Interface edits in a nanobody designed against a sigma-70 region 4 protein

The target was an RNA polymerase sigma-70 region 4 domain-containing protein from Lachnospiraceae. The site was a largely helical surface of mixed nonpolar and charged residues, bordered by a loop and the C-terminal tail.

Target sequence: MGEQSFDVTKSLSAKQYLEQLEIIDVKIRQMEEELESLRSNVCSVGSVEYGREKVQTSRSNDPLGHAVTKYVALHDEIREGMNRFADIKHQVVKEIQSLNNVNHIQVLFKVYVQYKSLKAASNEMGMSYQYVRKIHQSALDAFKSMHPDMRYLT

Starting nanobody (VHH) sequence: EVQLVESGGGLVQAGGSLRLSCAASGFTFSKFAAYWYRQAPGKEREWVAAISTVGLTYYADSVKGRFTISRDNSKNTVYLQMNSLKPEDTAVYYCNVLRRSIFSPDENYWGQGTQVTVSS

Modelled complex:
Amino acid sequence: MGEQSFDVTKSLSAKQYLEQLEIIDVKIRQMEEELESLRSNVCSVGSVEYGREKVQTSRSNDPLGHAVTKYVALHDEIREGMNRFADIKHQVVKEIQSLNNVNHIQVLFKVYVQYKSLKAASNEMGMSYQYVRKIHQSALDAFKSMHPDMRYLT
Amino acid sequence: EVQLVESGGGLVQAGGSLRLSCAASGFTFSKFAAYWYRQAPGKEREWVAAISTVGLTYYADSVKGRFTISRDNSKNTVYLQMNSLKPEDTAVYYCNVLRRSIFSPDENYWGQGTQVTVSS
């Protein structure tokens, strides 16, 4: 009979969990940029192909189809993703606000919800950078204690 | 088990009409954009029409005004109404559904196709 492993379902560290917000937000912004590029391509290709534009080059056989296929699915995902991200962000903000120490709440919100560096956060909190580094670590420890079962948001 | 099954193809005279259906099962159809593609003998597959999860429709220039894509999420089905058919529309028609997601892997499924033959 081997020993029992209680670690078979690893949870994320507080830092890994909280960093997911910025990752999701960046992905949404990149998808918005891709959508803008695809919209330009769809309009350009459609404009060129509306008239009697000759298809005399040996280019892709279905350039409009590739653009439209990507555009439609991406447009759907941006809408759904933005709504779901708002819910996820609200959930994480409530988890941060559940902490008992105001300095812990402030540093986690500034760094992980507002995407500020620790230096910027320290300036806004009116504290030294080294002191805020200590607050940040103790805030992560408190967050893990309050919310021990942190999982991927995606 | 994921399935897309096209039906409604067949032989029709030029100027006629056909309605294709694609029945979906094994996944949440309402979260997928849906597409019709076609492939004529000796040619590459080409896009024909698309419909978003919220019902926005798009068409290739070659079929605008003649074909209509629609969906019924309660029946997990996407349709292609093909009117004023031409011999050039002769092809195998494929149903395709695609979901992009930042919260899960992308999902892309294809049907096996249904033959449409338009005689002159």
């Amino acid at each position: 009979m081997g020993e029992q492993s209680f670690d078979v379902t690893k949870s994320l560290s507080a830092k890994q969990y909280l960093e997911q917000l910025e990752i999701i937000d960046v992905k949404i912004r990149q998808m918005e940029e891709e959508l803008e590029s695809l919209r330009s391509n769809v309009c350009s290709v459609g404009s060129v192909e509306y008239g009697r534009e000759k298809v005399q080059t040996s280019r892709s056989n279905d350039p409009l189809g590739h653009a439209v296929t990507k555009y439609v699915a991406l447009h759907d995902e941006i809408r759904e993703g933005m709504n779901r991200f708002a819910d996820i962000k609200h959930q994480v903000v409530k988890e941060i606000q559940s902490l008992n120490n105001v300095n812990h709440i402030q540093v986690l919100f500034k760094v992980y919800v507002q995407y500020k560096s620790l230096k910027a956060a320290s300036n806004e909190m009116g504290m030294s950078y080294q002191y805020v580094r200590k607050i940040h670590q103790s805030a992560l420890d408190a967050f893990k204690s309050m919310h021990p079962d942190m999982r991927y948001l995606t | 088990e994921v399935q897309l099954v096209e039906s409604g193809g067949g032989l029709v005279q030029a100027g006629g009409s056909l309605r294709l259906s694609c029945a979906a099962s094994g996944f949440t159809f309402s979260k997928f954009a849906a597409y019709w593609y076609r492939q004529a003998p000796g040619k590459e597959r080409e896009w024909v029409a698309a419909i978003s999860t919220v019902g926005l429709t798009y068409y290739a220039d070659s079929v605008k005004g003649r074909f209509t894509i629609s969906r019924d999420n309660s029946k997990n089905t996407v349709y292609l109404q093909m009117n004023s058919l031409k011999p050039e529309d002769t092809a195998v028609y494929y149903c395709n559904v695609l979901r992009r997601s930042i919260f899960s892997p992308d999902e892309n499924y294809w049907g096996q196709g249904t033959q449409v033959t338009v005689s002159s």

Binding was never measured; all structures and outcomes were computed predictions. Each step edited the working design, meaning the best binder so far, and was compared with it. Edited residues always belonged to the binder.

1. Phe32 to Tyr, Ala33 to Ser and Thr53 to Ile were made together. Phe32 had no stable contact, Ala33 grazed target Val72, Ala73 and Asp76, and Thr53 hydrogen-bonded to target Asp76. Given these edits, the binder was predicted to bind about as well as before, and they were not kept. Ile53 retained the backbone bond to target Asp76 but lacked the hydroxyl for the side-chain bond. Binder Lys31 and Arg100 lost their salt bridges, perhaps offset by a new hydrogen bond from binder Ser101 to target Glu80.

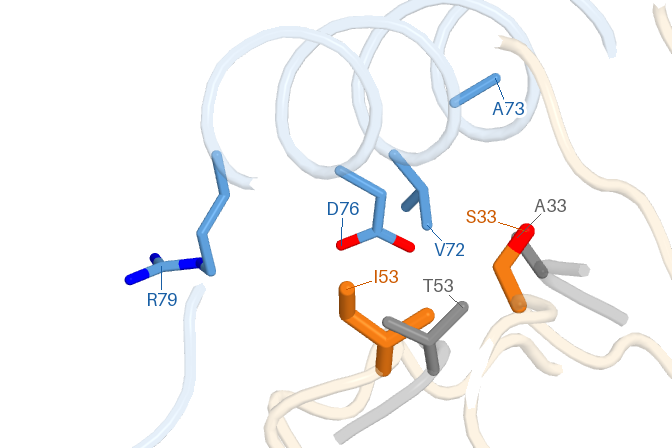
Thr53 to Ile and Ala33 to Ser, with old side chains gray, new ones orange, and target Val72, Ala73, Asp76 and Arg79 blue. Only one of the repeated predictions is pictured each time, with dashes for its possible hydrogen bonds; the text goes by what most predictions agree on, which may be fewer bonds.

2. Lys31 to Leu and Tyr35 to Lys altered CDR1. Lys31 formed a salt bridge with target Glu80, while Tyr35 lay against target Thr69 and Val72 and bonded to the Thr69 backbone. This variant's predicted hold on the target was far weaker. No reliable pose emerged; placing a charge against a largely nonpolar patch may have contributed.

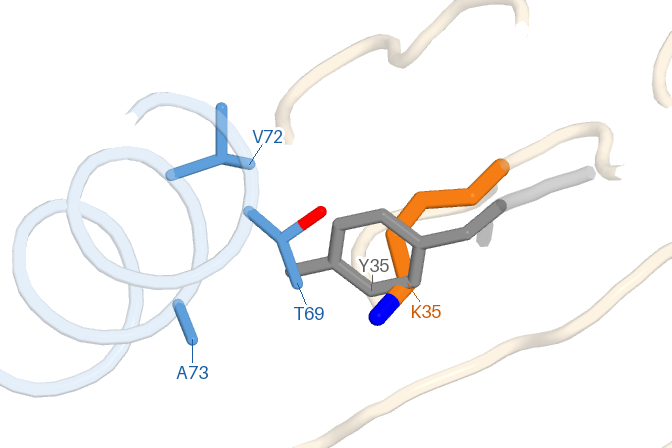
Tyr35 to Lys, with target Thr69, Val72 and Ala73.

3. Ser52 to Arg and Tyr58 to Ile altered CDR2, where Ser52 skimmed target Val72 and Asp76 and Tyr58 rested on that valine. Introduced into the working design, the pair produced a large loss in predicted binding. The binder could not be placed with confidence, possibly because arginine crowded the helix or isoleucine covered less of it than the ring had.

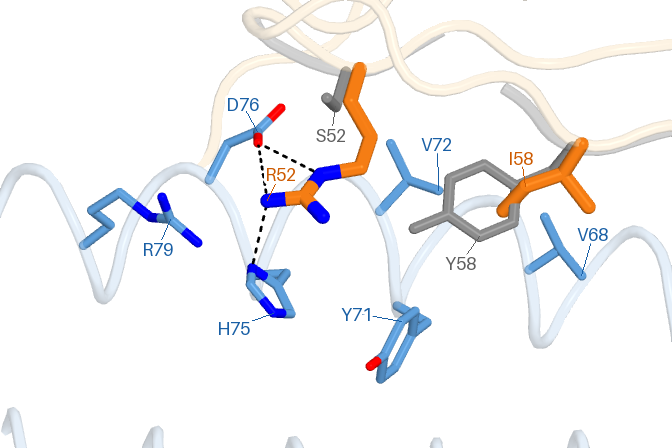
Ser52 to Arg and Tyr58 to Ile, with target Val68, Tyr71, Val72 and Asp76.

4. Tyr35 to Leu was paired with Arg100 to Met in CDR3. Tyr35 covered target Thr69 and Val72; Arg100 paired with target Glu34 and ran along Ala73, Leu74 and Glu77. For predicted binding, the edits were detrimental. Leu35 reached only target Thr69, and Met100 met target Lys70, Ala73 and Leu74 without a salt bridge. Either the lost ring or the lost charge could have been responsible.

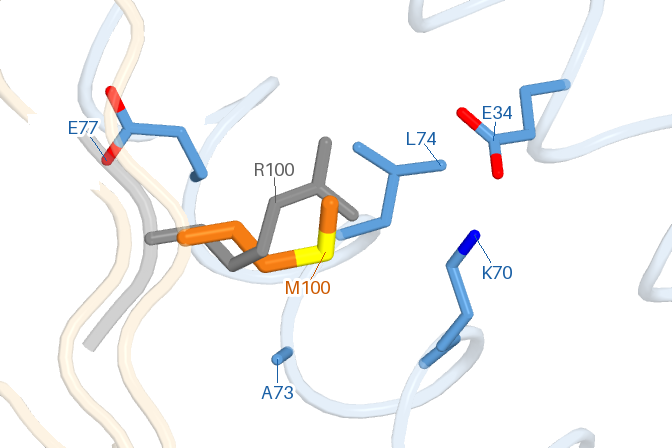
Arg100 to Met, with target Glu34, Lys70, Ala73, Leu74 and Glu77.

5. This step combined Ser52 to Tyr, Tyr58 to Leu and Phe103 to Glu. Ser52 and Tyr58 adjoined target Val72, and Phe103 in CDR3 sat among target Ile24, Arg84, Ile88 and Thr154. So edited, the binder was expected to bind far worse. Its placement was uncertain, although a carboxylate would plausibly suit that isoleucine-lined pocket poorly.

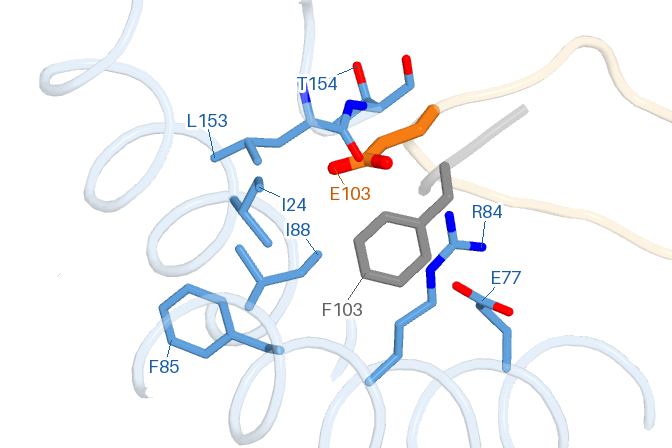
Phe103 to Glu, with target Ile24, Arg84, Ile88 and Thr154.

6. Ala50 to Phe enlarged a CDR2 residue that only brushed target Val68 and Val72. The variant's modelled hold was weaker. Phe50 pressed against target Thr69 and Val72, the pose shifted, and binder Tyr35 left Val72. Binder Tyr37 moved its hydrogen bond from target Thr69 to His66. The added ring apparently needed more room than the original arrangement offered.

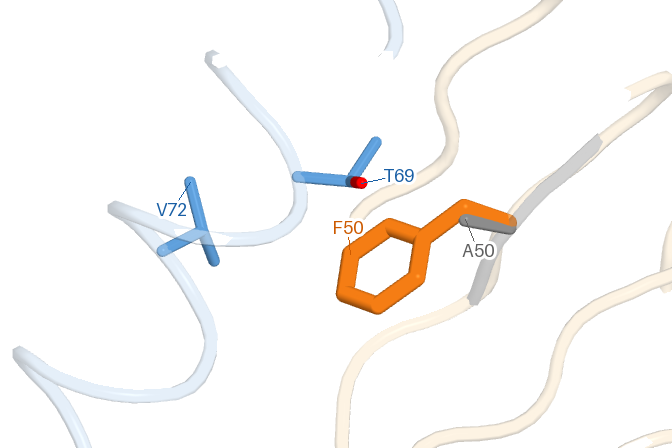
Ala50 to Phe, with target Thr69 and Val72 and the old binder superposed on the new pose.

7. The edits were Ser52 to Thr, Leu98 to Ile and Ser101 to Arg. Leu98 in CDR3 contacted target Thr69 and Ala73, Ser52 lightly met target Val72 and Asp76, and Ser101 grazed target Glu77. Together they produced a large loss in computed binding. No dependable pose remained to explain it, though β-branching close to the helix was one possible cause.

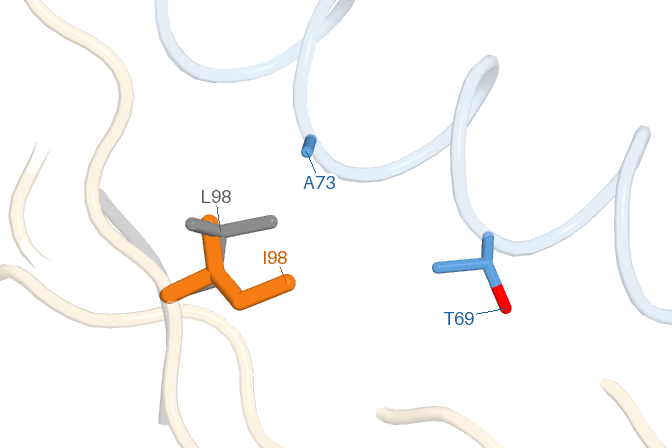
Leu98 to Ile, with target Thr69 and Ala73.

8. Lys31 to Tyr and Thr53 to Tyr accompanied Arg99 to Thr. Lys31 and Thr53 engaged target Glu80 and Asp76, respectively, whereas Arg99 had no lasting partner. For predicted binding, the set was severely detrimental. The new contacts could not be established; bulky rings may have matched this acidic stretch less well than an amine and a small hydroxyl side chain.

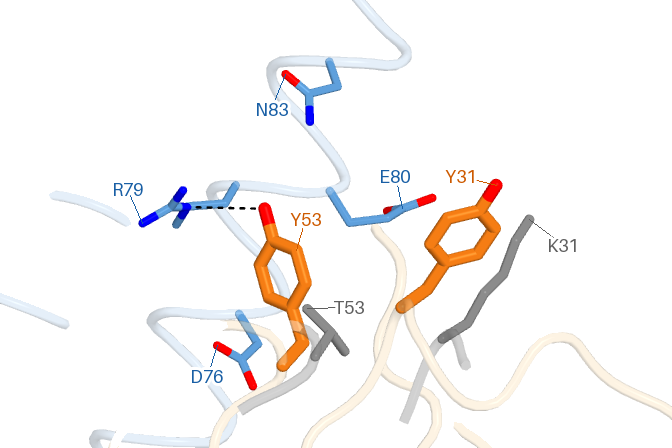
Thr53 to Tyr and Lys31 to Tyr, with target Asp76, Arg79, Glu80 and Asn83.

9. Ser52 to Arg was tried with Ser101 to Tyr. Both serines made marginal contact, the former with target Val72 and Asp76 and the latter with target Glu77. With these edits, the binder was predicted to bind far worse. It had no well-defined pose, as in every step that enlarged Ser52, suggesting limited space there, although that position was never edited alone.

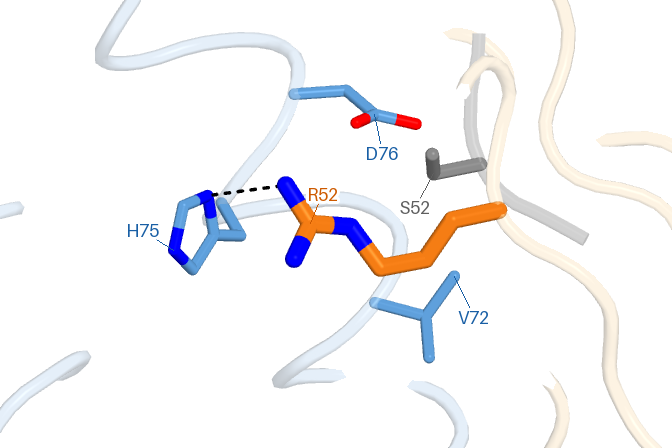
Ser52 to Arg, with target Val72, His75 and Asp76.

10. Phe103 to Trp changed the ring lodged among target Ile24, Arg84, Ile88 and Thr154. In this variant the predicted hold was stronger, and it became the working design. Trp103 kept the same neighbours, so the larger indole probably filled the pocket more fully. Elsewhere, binder Ala33 gained packing with target Ala73, and binder Glu44 lost its packing with target Asn61.

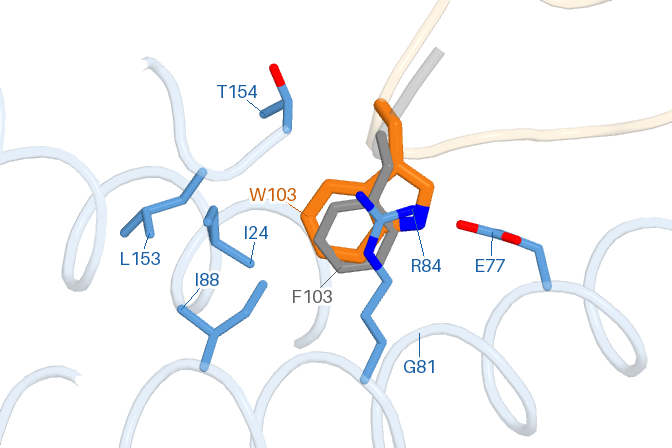
Phe103 to Trp, with target Ile24, Arg84, Ile88 and Thr154.

11. Tyr35 to Asp, Ser101 to Asn and Ile102 to Val came next. Tyr35 covered target Thr69 and Val72 and bonded to the helix backbone. Ser101 grazed target Glu77, while Ile102 bonded to it through its backbone and nestled against target Lys27, Ile28 and Met31. The edits produced a large loss in predicted binding. No trustworthy pose resulted, perhaps because two packing groups shrank and one acquired a charge.

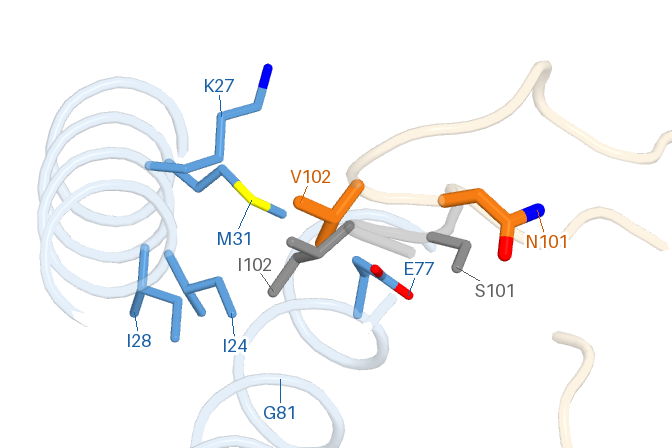
Ile102 to Val and Ser101 to Asn, with target Lys27, Ile28, Met31 and Glu77.

12. Tyr35 to Asn, Ser52 to Gly and Ser101 to Pro replaced the ring over target Thr69 and Val72 and the serines near target Asp76 and Glu77. For modelled binding, the combination was detrimental. Asn35 touched only target Thr69. Binder Arg99 gained a salt bridge to target Glu77, but binder Arg100 lost some packing and Ile102 its backbone bond. Reduced coverage of the helix, or proline constraining CDR3, could have explained the decline.

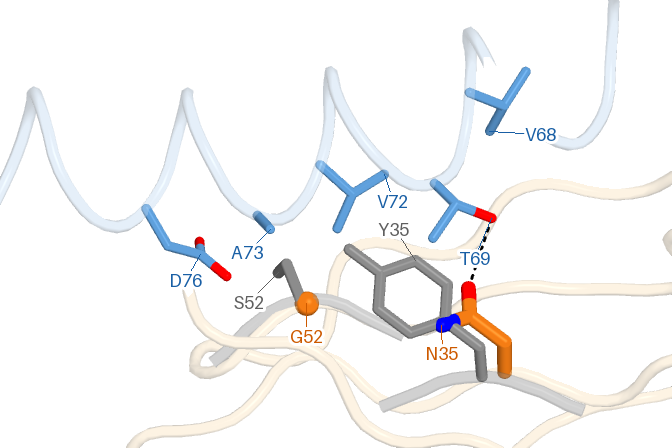
Tyr35 to Asn and Ser52 to Gly, with target Thr69, Val72, Ala73 and Asp76.

13. Lys31 to Arg was combined with Tyr59 to Val and Arg99 to Ser. Lys31 was salt-bridged to target Glu80, which Arg99 just reached; Tyr59 made no stable contact. Given these edits, the binder was expected to bind far worse. Arg31 lacked the bridge and lay near target Arg84. Because step 1 had lost that bridge without net cost, charge repulsion or an indirect effect of the other edits seemed likelier causes.

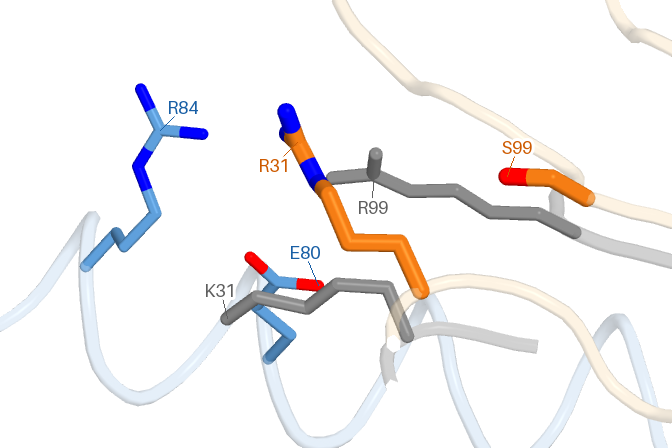
Lys31 to Arg and Arg99 to Ser, with target Glu80 and Arg84.

14. Val54 to Asn, Arg99 to His and Ile102 to Leu were introduced together. Val54 leaned on target Arg79, Arg99 skimmed target Glu80, and Ile102 contacted target Lys27, Ile28, Met31 and Glu77. The variant's predicted hold was stronger, and all three edits were carried forward. Asn54 stayed against target Arg79, His99 hydrogen-bonded to Glu80, and Leu102 kept its target neighbours except Glu77. Binder Arg100 gained a salt bridge to target Glu77 and Trp103 a bond to the target Leu153 backbone, while binder Lys31 lost its bridge. The new polar contacts may have outweighed the losses, but no single edit could be credited.

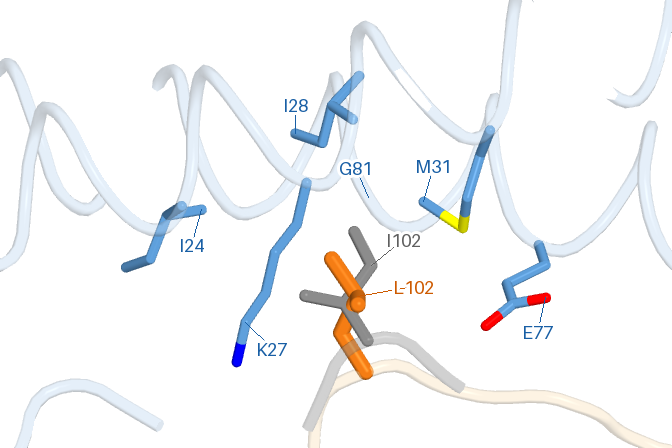
Ile102 to Leu, with target Lys27, Ile28, Met31 and Glu77.

15. Ala33 to Ser was paired with Tyr58 to Phe. Ala33 grazed target Val72 and Asp76, and Tyr58 now lay on target Val68, Tyr71 and Val72. Introduced into the working design, the pair produced a gain in predicted binding and was kept. Both positions retained their neighbours. Binder Glu44 bonded to target Asn61 and Leu56 met target His75, while binder Tyr35 and Tyr37 lost their hydrogen bonds to target Thr69. These contacts did not clearly explain the gain, though phenylalanine may have better suited its nonpolar surroundings.

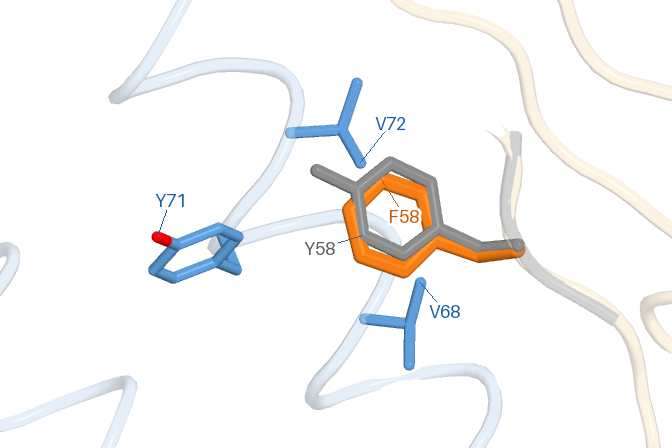
Tyr58 to Phe, with target Val68, Tyr71 and Val72.

The design from step 15 was the best overall and was predicted, in a confident pose, to bind far better than the starting nanobody. It carried Ala33 to Ser, Val54 to Asn, Tyr58 to Phe, Arg99 to His, Ile102 to Leu and Phe103 to Trp.

Final sequence: EVQLVESGGGLVQAGGSLRLSCAASGFTFSKFSAYWYRQAPGKEREWVAAISTNGLTFYADSVKGRFTISRDNSKNTVYLQMNSLKPEDTAVYYCNVLHRSLWSPDENYWGQGTQVTVSS

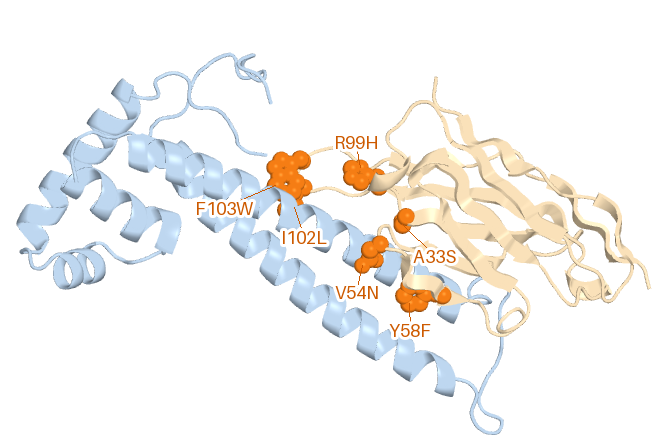
The final complex, with the target pale blue, the binder pale orange and side chains differing from the start as orange spheres.

The predictions favored nonpolar packing on either side of a polar centre. In CDR3, they favored tryptophan at binder position 103, against target Ile24 and Ile88, which was the only improvement isolated to one edit. The best design also placed an aliphatic Leu102 against target Met31, and aromatic Tyr35, Phe58 and framework Trp47 over the target helix around Val68 and Val72. Between these patches, binder Thr53, His99, Arg100 and Ser101 offered polar or basic side chains to target Asp76, Glu77 and Glu80. The predictions disfavored a bulky ring at binder position 50. Less certainly, because those edits came in combination, they also disfavored enlarging Ser52, replacing Lys31, removing the rings at 35 or 58, and putting an acidic side chain at 103.